A nanobody against a DUF4911 domain-containing protein

A phenylalanine projects from a helix of the target, a DUF4911 domain-containing protein, and offers its aromatic ring to the nanobody modelled against it. Acidic residues and a lysine lie along the same helix, and nearby strands carry valines, tyrosines and more lysines.

Target sequence: MQRPPVKYIVQIGDRYLSELIYYWLYYDKPCSLLYQSPQTEGVTAVKLVVDSDRAAEFLFRVKEKTGCKLYKVE

Starting nanobody: DVQLVESGGGLVQPGGSLRLSCAASGFTFSTYLMGWFRQAPGKEREFIGAISGSGSSTWYAYSEKGRFTISRDNSKNTLYLQMNSLRPEDTAVYYCAAQDVNPYSTDNDLYWGQGTLVTVSS

Modelled complex:
Amino acid sequence: MQRPPVKYIVQIGDRYLSELIYYWLYYDKPCSLLYQSPQTEGVTAVKLVVDSDRAAEFLFRVKEKTGCKLYKVE
Amino acid sequence: DVQLVESGGGLVQPGGSLRLSCAASGFTFSTYLMGWFRQAPGKEREFIGAISGSGSSTWYAYSEKGRFTISRDNSKNTLYLQMNSLRPEDTAVYYCAAQDVNPYSTDNDLYWGQGTLVTVSS
């Protein structure tokens, strides 16, 4: 019945942060965005908790538009 | 070389069922987040749903309304879309898509298949 939430890390160049936020708003805030401490200059890491169908679509769109790195958190 | 090849499309009557397959090669299939999309002539490409690398989580667009089921068989490197109660408005080219979510992989691109045509017509 309920799906377990899935956690992903998005590593995105700082120059693409506005596009991340744009699509996050476009999909009506499909998930929480939890900012992480930067590991590399010019790159922001954001944790996403995906527990909705719109969040899954958002993942494909943001990857397509920004070229961000996306990986699953255990 | 990453390849995604959809198959299983064809002509089906309204109310019918069809199972689409997406054969994947050139990457470690089980570490990829997989999705299904469709595009009808003159319309924007529409998200249908997605499935996690292990297959433990699935997500569906509101528009599918419980008629479609996504699954995967990681031993066969194949993604599936089971479509039931088909309607003429389901007529479209259906695409699979893949994005790697393995933190140890150097290949983190988004990949698309060529598409398979589904026509629902009386």

All structures here are computed, so every effect on binding is a prediction and not a measurement. Residues are numbered sequentially along each chain, without an antibody numbering scheme.

At the outset, the target's ring, Phe60, lies against the binder's Leu33, Phe37, Ala50, Ala97 and Leu110. In the framework, Arg45 forms a salt bridge with target Glu64, Phe47 rests on target Ala56 and Glu57, and Tyr60 makes a backbone hydrogen bond to target Asp53. Each mutant of the binder is compared with the baseline, the best design so far.

The first mutant, S56M + W59N, gives a large predicted loss. In CDR2, Ser56 has no stable contact, whereas Trp59 spreads its indole over target Val6, Val50, Asp53 and Ala56. A small, polar asparagine is unlikely to cover that surface, but the mutant cannot be placed reliably on the target, and the effects of the two changes cannot be separated.

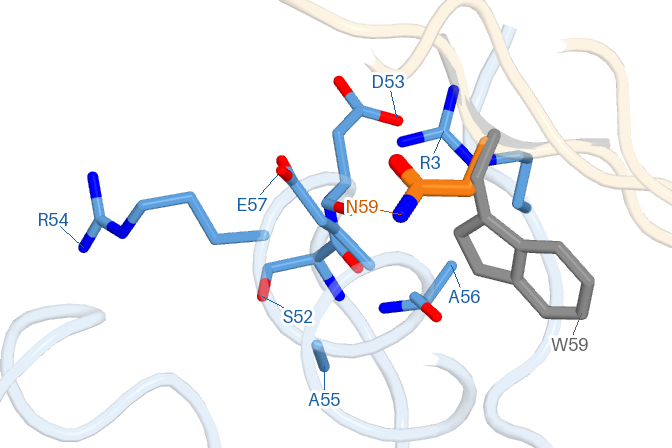
W59N is overlaid on the baseline pose near target Asp53 and Ala56, with the old side chain gray, the new one orange and target residues blue. Each close-up shows one of several predicted models, with close polar atoms joined by dashes; some don't hold up in repeat predictions, and the text doesn't count them.

A97V + V101L comes out far behind in the prediction. In CDR3, Ala97 sits against target Phe60, while Val101 nestles among target Tyr8, Leu70, Tyr71 and Lys72 and shares a backbone-to-backbone hydrogen bond with that lysine. Both changes add bulk and may crowd a close fit, though there is no dependable model of the complex to show it.

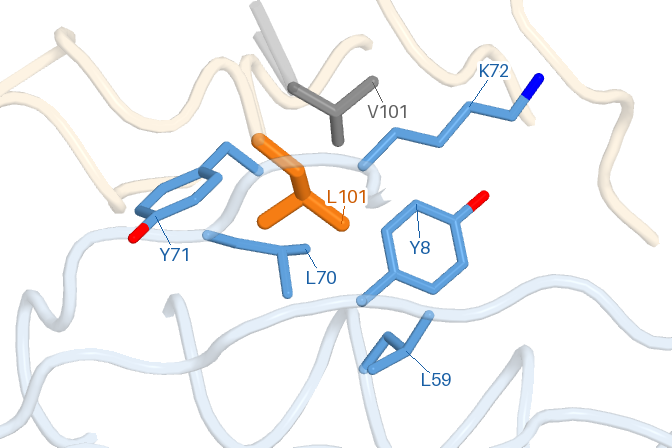
V101L is overlaid on the baseline pose among target Tyr8, Leu70, Tyr71 and Lys72.

D107N is predicted to be neutral and is not kept. Neither the acid nor the amide at this CDR3 position holds a lasting contact with the target, which is consistent with the result.

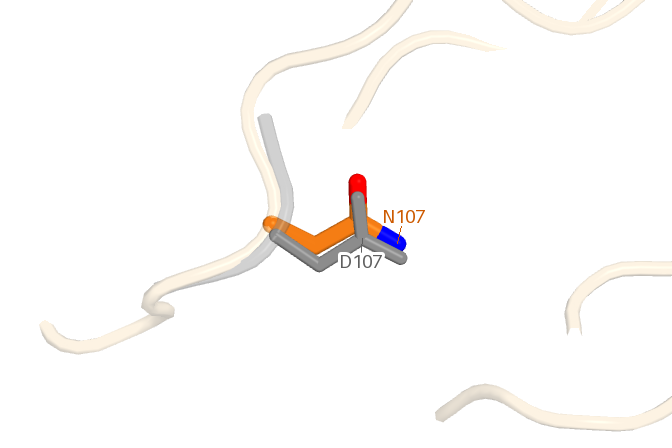
D107N is shown with no target residue close enough to draw.

T58K also finishes about level in the prediction. The backbone hydrogen bond from this CDR2 residue to target Arg3 disappears, while the binder's Trp59 gains contact with target Ser52. These shifts may offset each other or simply matter little. The starting design remains the baseline.

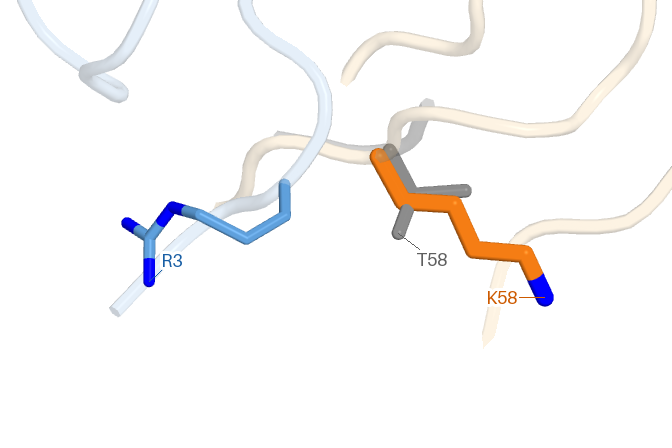
T58K is shown with target Arg3.

S52D + S105N + T106P + N108S is predicted to improve binding and becomes the baseline. In CDR2, Asp52 forms a salt bridge with target Lys72, where serine had no regular partner. In CDR3, position 105 stays free, Pro106 grazes target Leu70, and Ser108 keeps the backbone hydrogen bond to target Lys63 while giving up the asparagine's additional bond to it and its contact with target Lys69. The new charge pair is a plausible source of the gain, but no mutant isolates it.

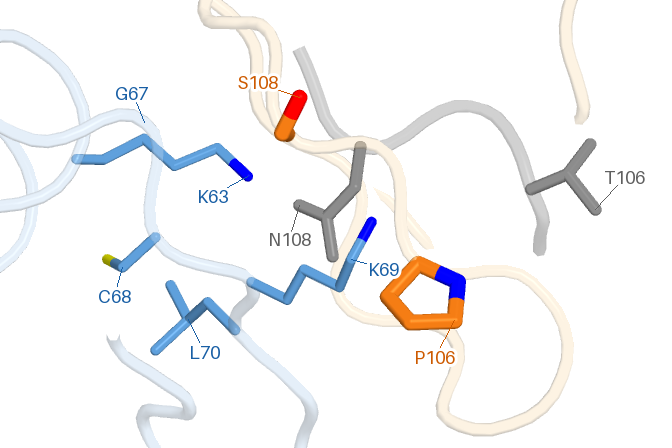
N108S and T106P are shown near target Lys63, Lys69 and Leu70.

L33W + W59L is predicted to be strongly deleterious. Leu33 of CDR1 lies on target Phe60, where a tryptophan may not fit. Trp59, which now also reaches target Arg3, is exchanged for a side chain that is hydrophobic but lacks a broad, flat face. Either change could be responsible, and the modelling settles on no trustworthy arrangement.

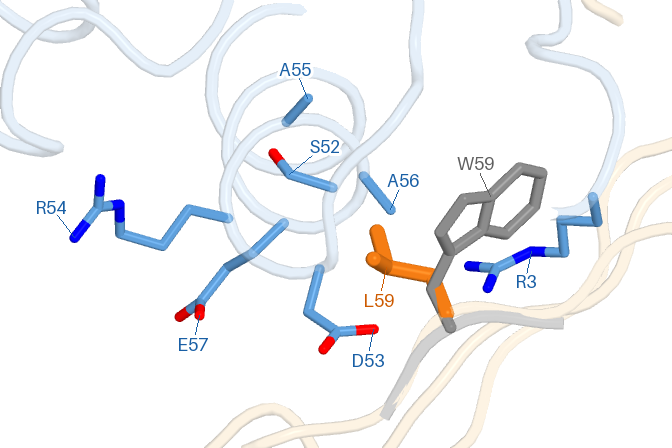
W59L is overlaid on the baseline pose near target Arg3, Asp53 and Ala56.

D52A + W59V + P106V + S108R is far inferior by the score. It removes both the acid paired with target Lys72 and the indole, replaces the proline beside target Leu70, and puts a positive charge near target Lys63. Any of these could contribute, since the mutant's placement is uncertain. Every mutant lacking Trp59 has fared badly, though always with other changes present.

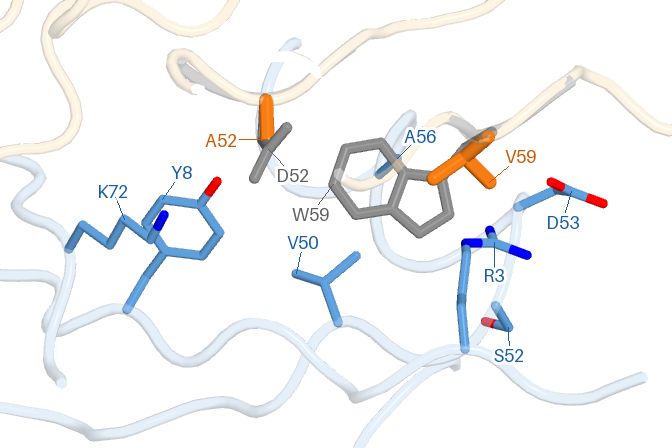
W59V and D52A are overlaid on the baseline pose with target Val50, Ala56 and Lys72.

With G35M + V101A + N102M + S108W, the predicted loss is large. The binder's Gly35 and Asn102 only brush target Phe60 and Tyr71, respectively, and Ser108 bonds to target Lys63 through its backbone. Enlarging them may cause clashes, while trimming Val101 may leave a gap against the target's strands. No reliable complex emerges to distinguish these possibilities.

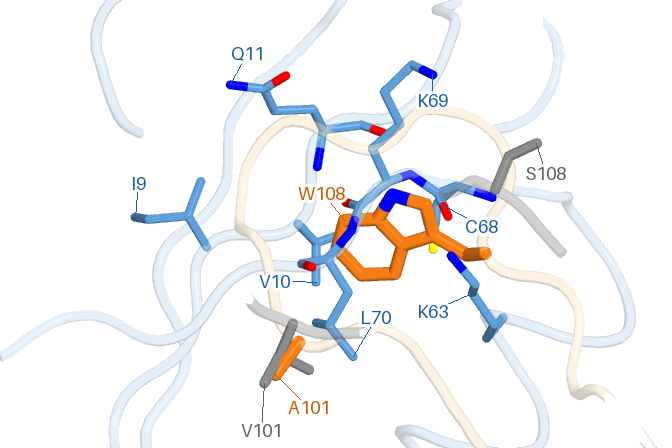
S108W and V101A are overlaid on the baseline pose near target Lys63, Lys69 and Leu70.

S54D + N102S comes out ahead in the prediction, and both changes are carried forward. Position 54 of CDR2, previously out of contact, now brings an acid just within reach of target Lys72, and Ser102 skims target Leu70, Tyr71 and Lys72. Elsewhere, Leu33 gains contact with target Leu59, and Asn105 hydrogen-bonds to target Lys69. In exchange, Gln99 loses its packing against target Leu70, as do Val101 and Pro103 against target Tyr71. Charge attraction, a resettled CDR3 or both could explain the gain.

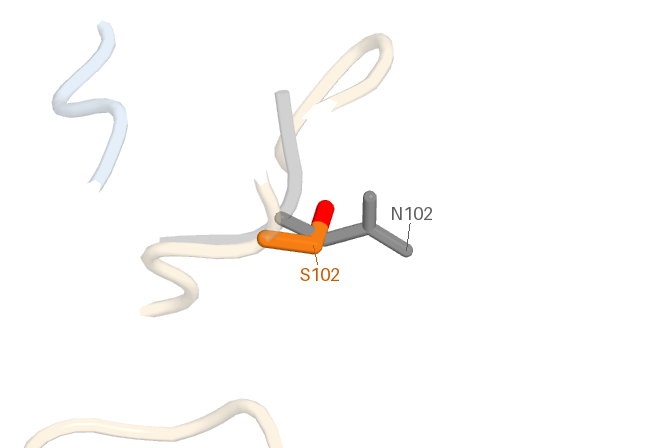
N102S is shown with no target residue near enough to draw.

Q99E is predicted to impair binding. Gln99 of CDR3 lies against target Phe60 and Lys63; glutamate forms a salt bridge with the lysine but leaves the ring. The recently gained contacts of Leu33 and Asn105 vanish, along with that of Pro106 with target Tyr71. The ion pair probably does not repay the cost of drawing a carboxylate out of water beside a hydrophobic patch.

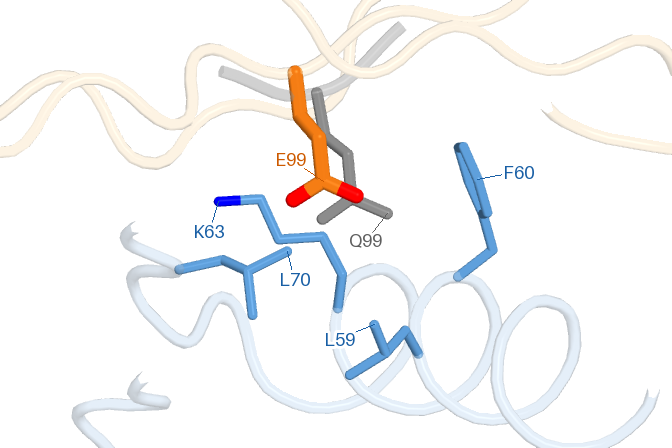
Q99E is shown with target Leu59, Phe60, Lys63 and Leu70.

G53D brings a predicted gain and joins the baseline. The glycine has no persistent contact, whereas the binder's new Asp53 forms a salt bridge with target Lys72. CDR2 now presents consecutive aspartates at 52, 53 and 54, all paired with that lysine. An acid probably suits this position because it adds attraction without replacing a side chain that packs against the target.

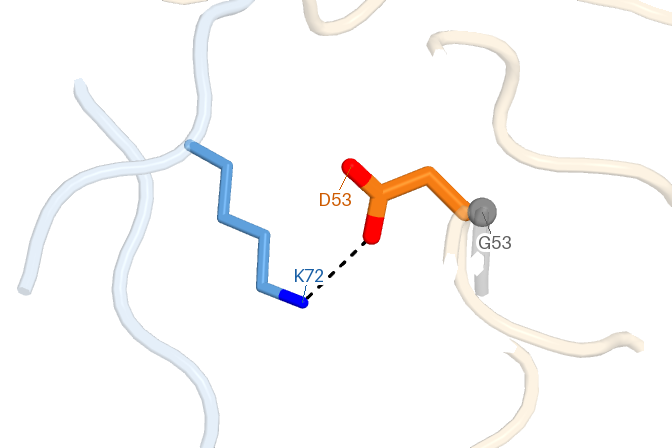
G53D is shown with target Lys72.

L33I is inferior by the score. Leucine contacts target Leu59 and Phe60, while isoleucine keeps the ring but trades Leu59 for target Tyr8. The two side chains are isomers, so the difference likely reflects shape: branching next to the backbone seems to fit this spot less well.

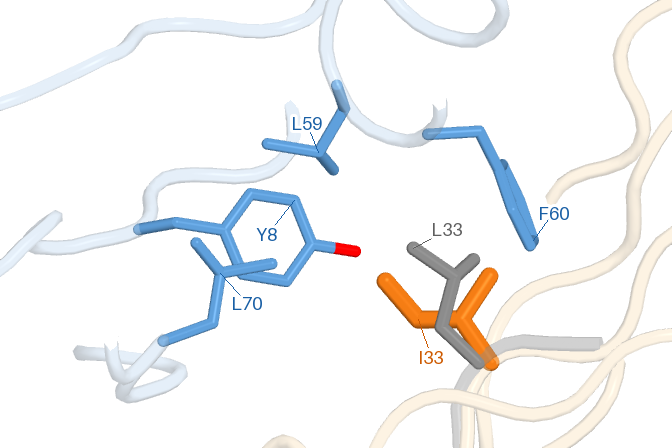
L33I is shown among target Tyr8, Leu59, Phe60 and Leu70.

G35E falls behind in the prediction. Where the CDR1 glycine scarcely meets target Phe60, glutamate presses against the ring and pairs with target Lys63. Its neighbours rearrange: Phe37 shifts from target Phe60 to Glu64, Phe47 shifts from target Ala56 to Phe60, and Leu33 loses target Leu59. Even with a further salt bridge, from binder Glu44 to target Lys65, added bulk and charge appear unwelcome beside the ring.

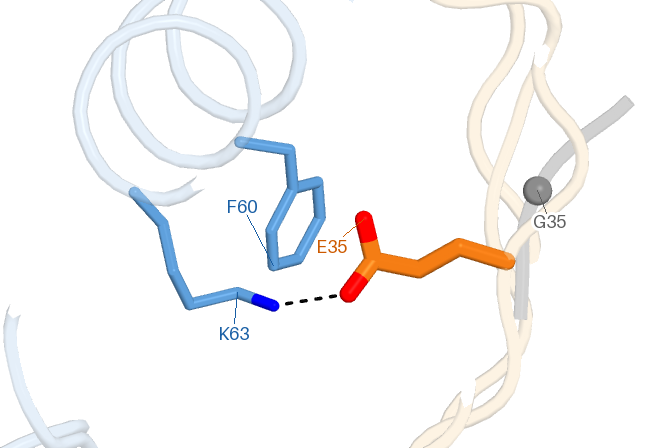
G35E is shown with target Phe60 and Lys63.

D100S + D107E + S108M + L110D is predicted to impair binding severely. Leu110 lies across target Phe60, Lys63 and Glu64, and aspartate replaces all that packing with a salt bridge to the lysine. Position 107 loses the backbone hydrogen bond it makes to target Lys63 in this baseline, and Ser100, Glu107 and Met108 make only glancing contacts. The binder's Asp54 also loses its bridge to target Lys72. Lost hydrophobic cover is a likely contributor, although the blame cannot be apportioned.

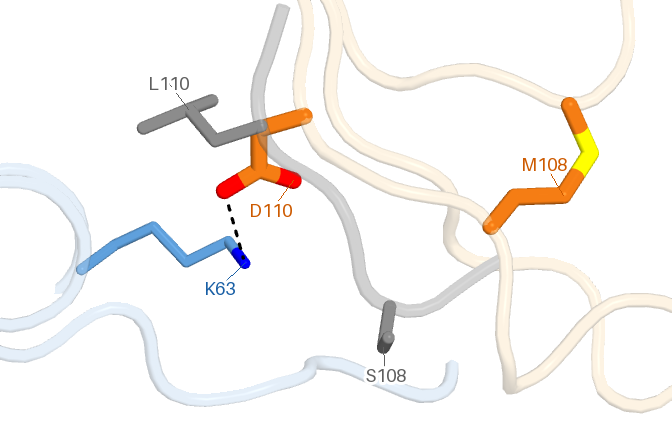
L110D and S108M are shown with target Lys63, the baseline binder overlaid on the mutant's pose.

A large predicted loss follows from T58K + Q99L + V101R + S102D. Lys58 keeps the backbone bond to target Arg3. Leu99 gains contact with target Leu70 but cannot make the glutamine's hydrogen bond to the backbone of target Leu59. Arg101 merely brushes target Tyr71, forfeiting the valine's packing and its backbone pairing with target Lys72, and Asp102 has no stable partner. The loss of Val101 is a reasonable suspect, in line with the leucine and alanine mutants, but none tests that position alone.

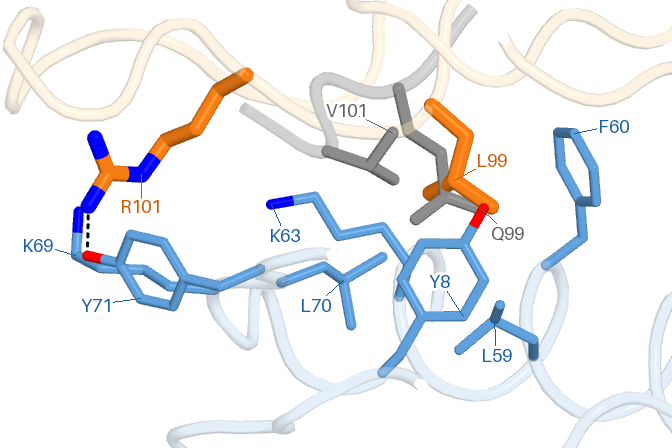
Q99L and V101R are shown with target Tyr8, Leu59, Phe60, Leu70 and Tyr71.

L110E is predicted to be deleterious. Like aspartate at this CDR3 position, glutamate pairs with target Lys63 and surrenders the leucine's packing, including that on target Phe60. Among other shifts, the binder's Ala97 leaves the ring as Phe47 and Ala50 move onto it, and Leu33 loses target Leu59. This single change suggests that nonpolar contact is worth more here than a salt bridge.

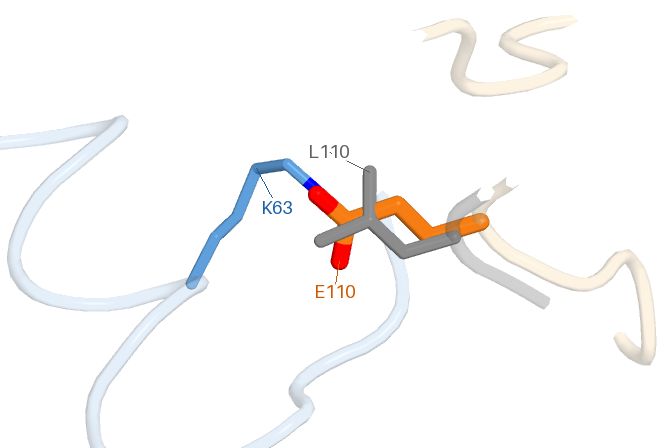
L110E is shown with target Lys63, the baseline binder overlaid on the mutant's pose.

S102I + N105Y comes out far behind in the prediction. Ile102, like the serine, touches the target only lightly, while Tyr105 loses the asparagine's hydrogen bond to target Lys69. Packing against target Tyr71 passes from Pro106 to Pro103, and the backbone bond to target Lys63 passes from Asp107 to Ser108. The larger side chains seem to reshape CDR3, but these modest shifts do not fully explain the size of the loss.

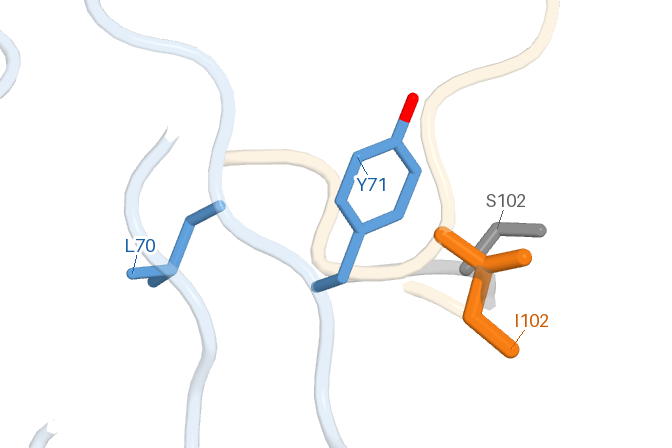
S102I is shown beside target Leu70 and Tyr71.

The best design is therefore the baseline established by G53D, which carries S52D + G53D + S54D + N102S + S105N + T106P + N108S. It is far superior to the starting nanobody by the score, and its interface is predicted with confidence.

Final nanobody: DVQLVESGGGLVQPGGSLRLSCAASGFTFSTYLMGWFRQAPGKEREFIGAIDDDGSSTWYAYSEKGRFTISRDNSKNTLYLQMNSLRPEDTAVYYCAAQDVSPYNPDSDLYWGQGTLVTVSS

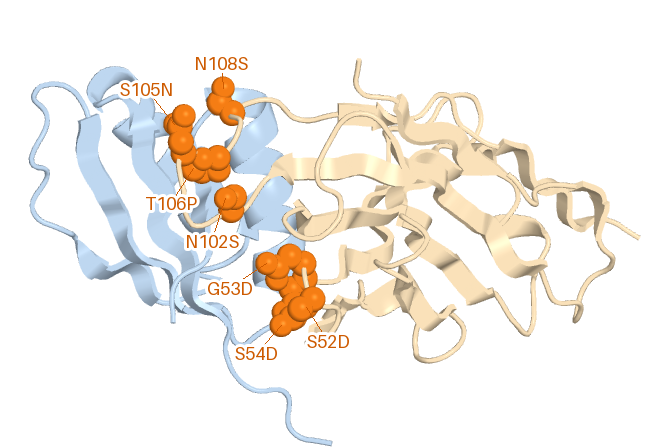
The final complex is shown with the target pale blue, the binder pale orange and the side chains that differ from the start as orange spheres.

Against this target, the predictions favor an uncharged, closely fitted enclosure for Phe60, built from the binder's Leu33, Phe37, Ala97, Gln99 and Leu110, with glycine retained at 35. They appear to favor a broad aromatic side chain at binder position 59 and a compact valine at 101, although that evidence comes from combined changes. Acids are favored at CDR2 positions 52 to 54, facing target Lys72. In CDR3, the preferred design has a small serine at 102, an asparagine at 105 bonded to target Lys69, and a proline at 106 against target Leu70 and Tyr71.

The predictions disfavor added bulk around the ring or along that stretch of CDR3, and even altered branching at binder position 33. They also disfavor acids at binder positions 35, 99 and 110. Each forms a salt bridge with target Lys63, yet each disturbs the packing around target Phe60 and is predicted to weaken binding.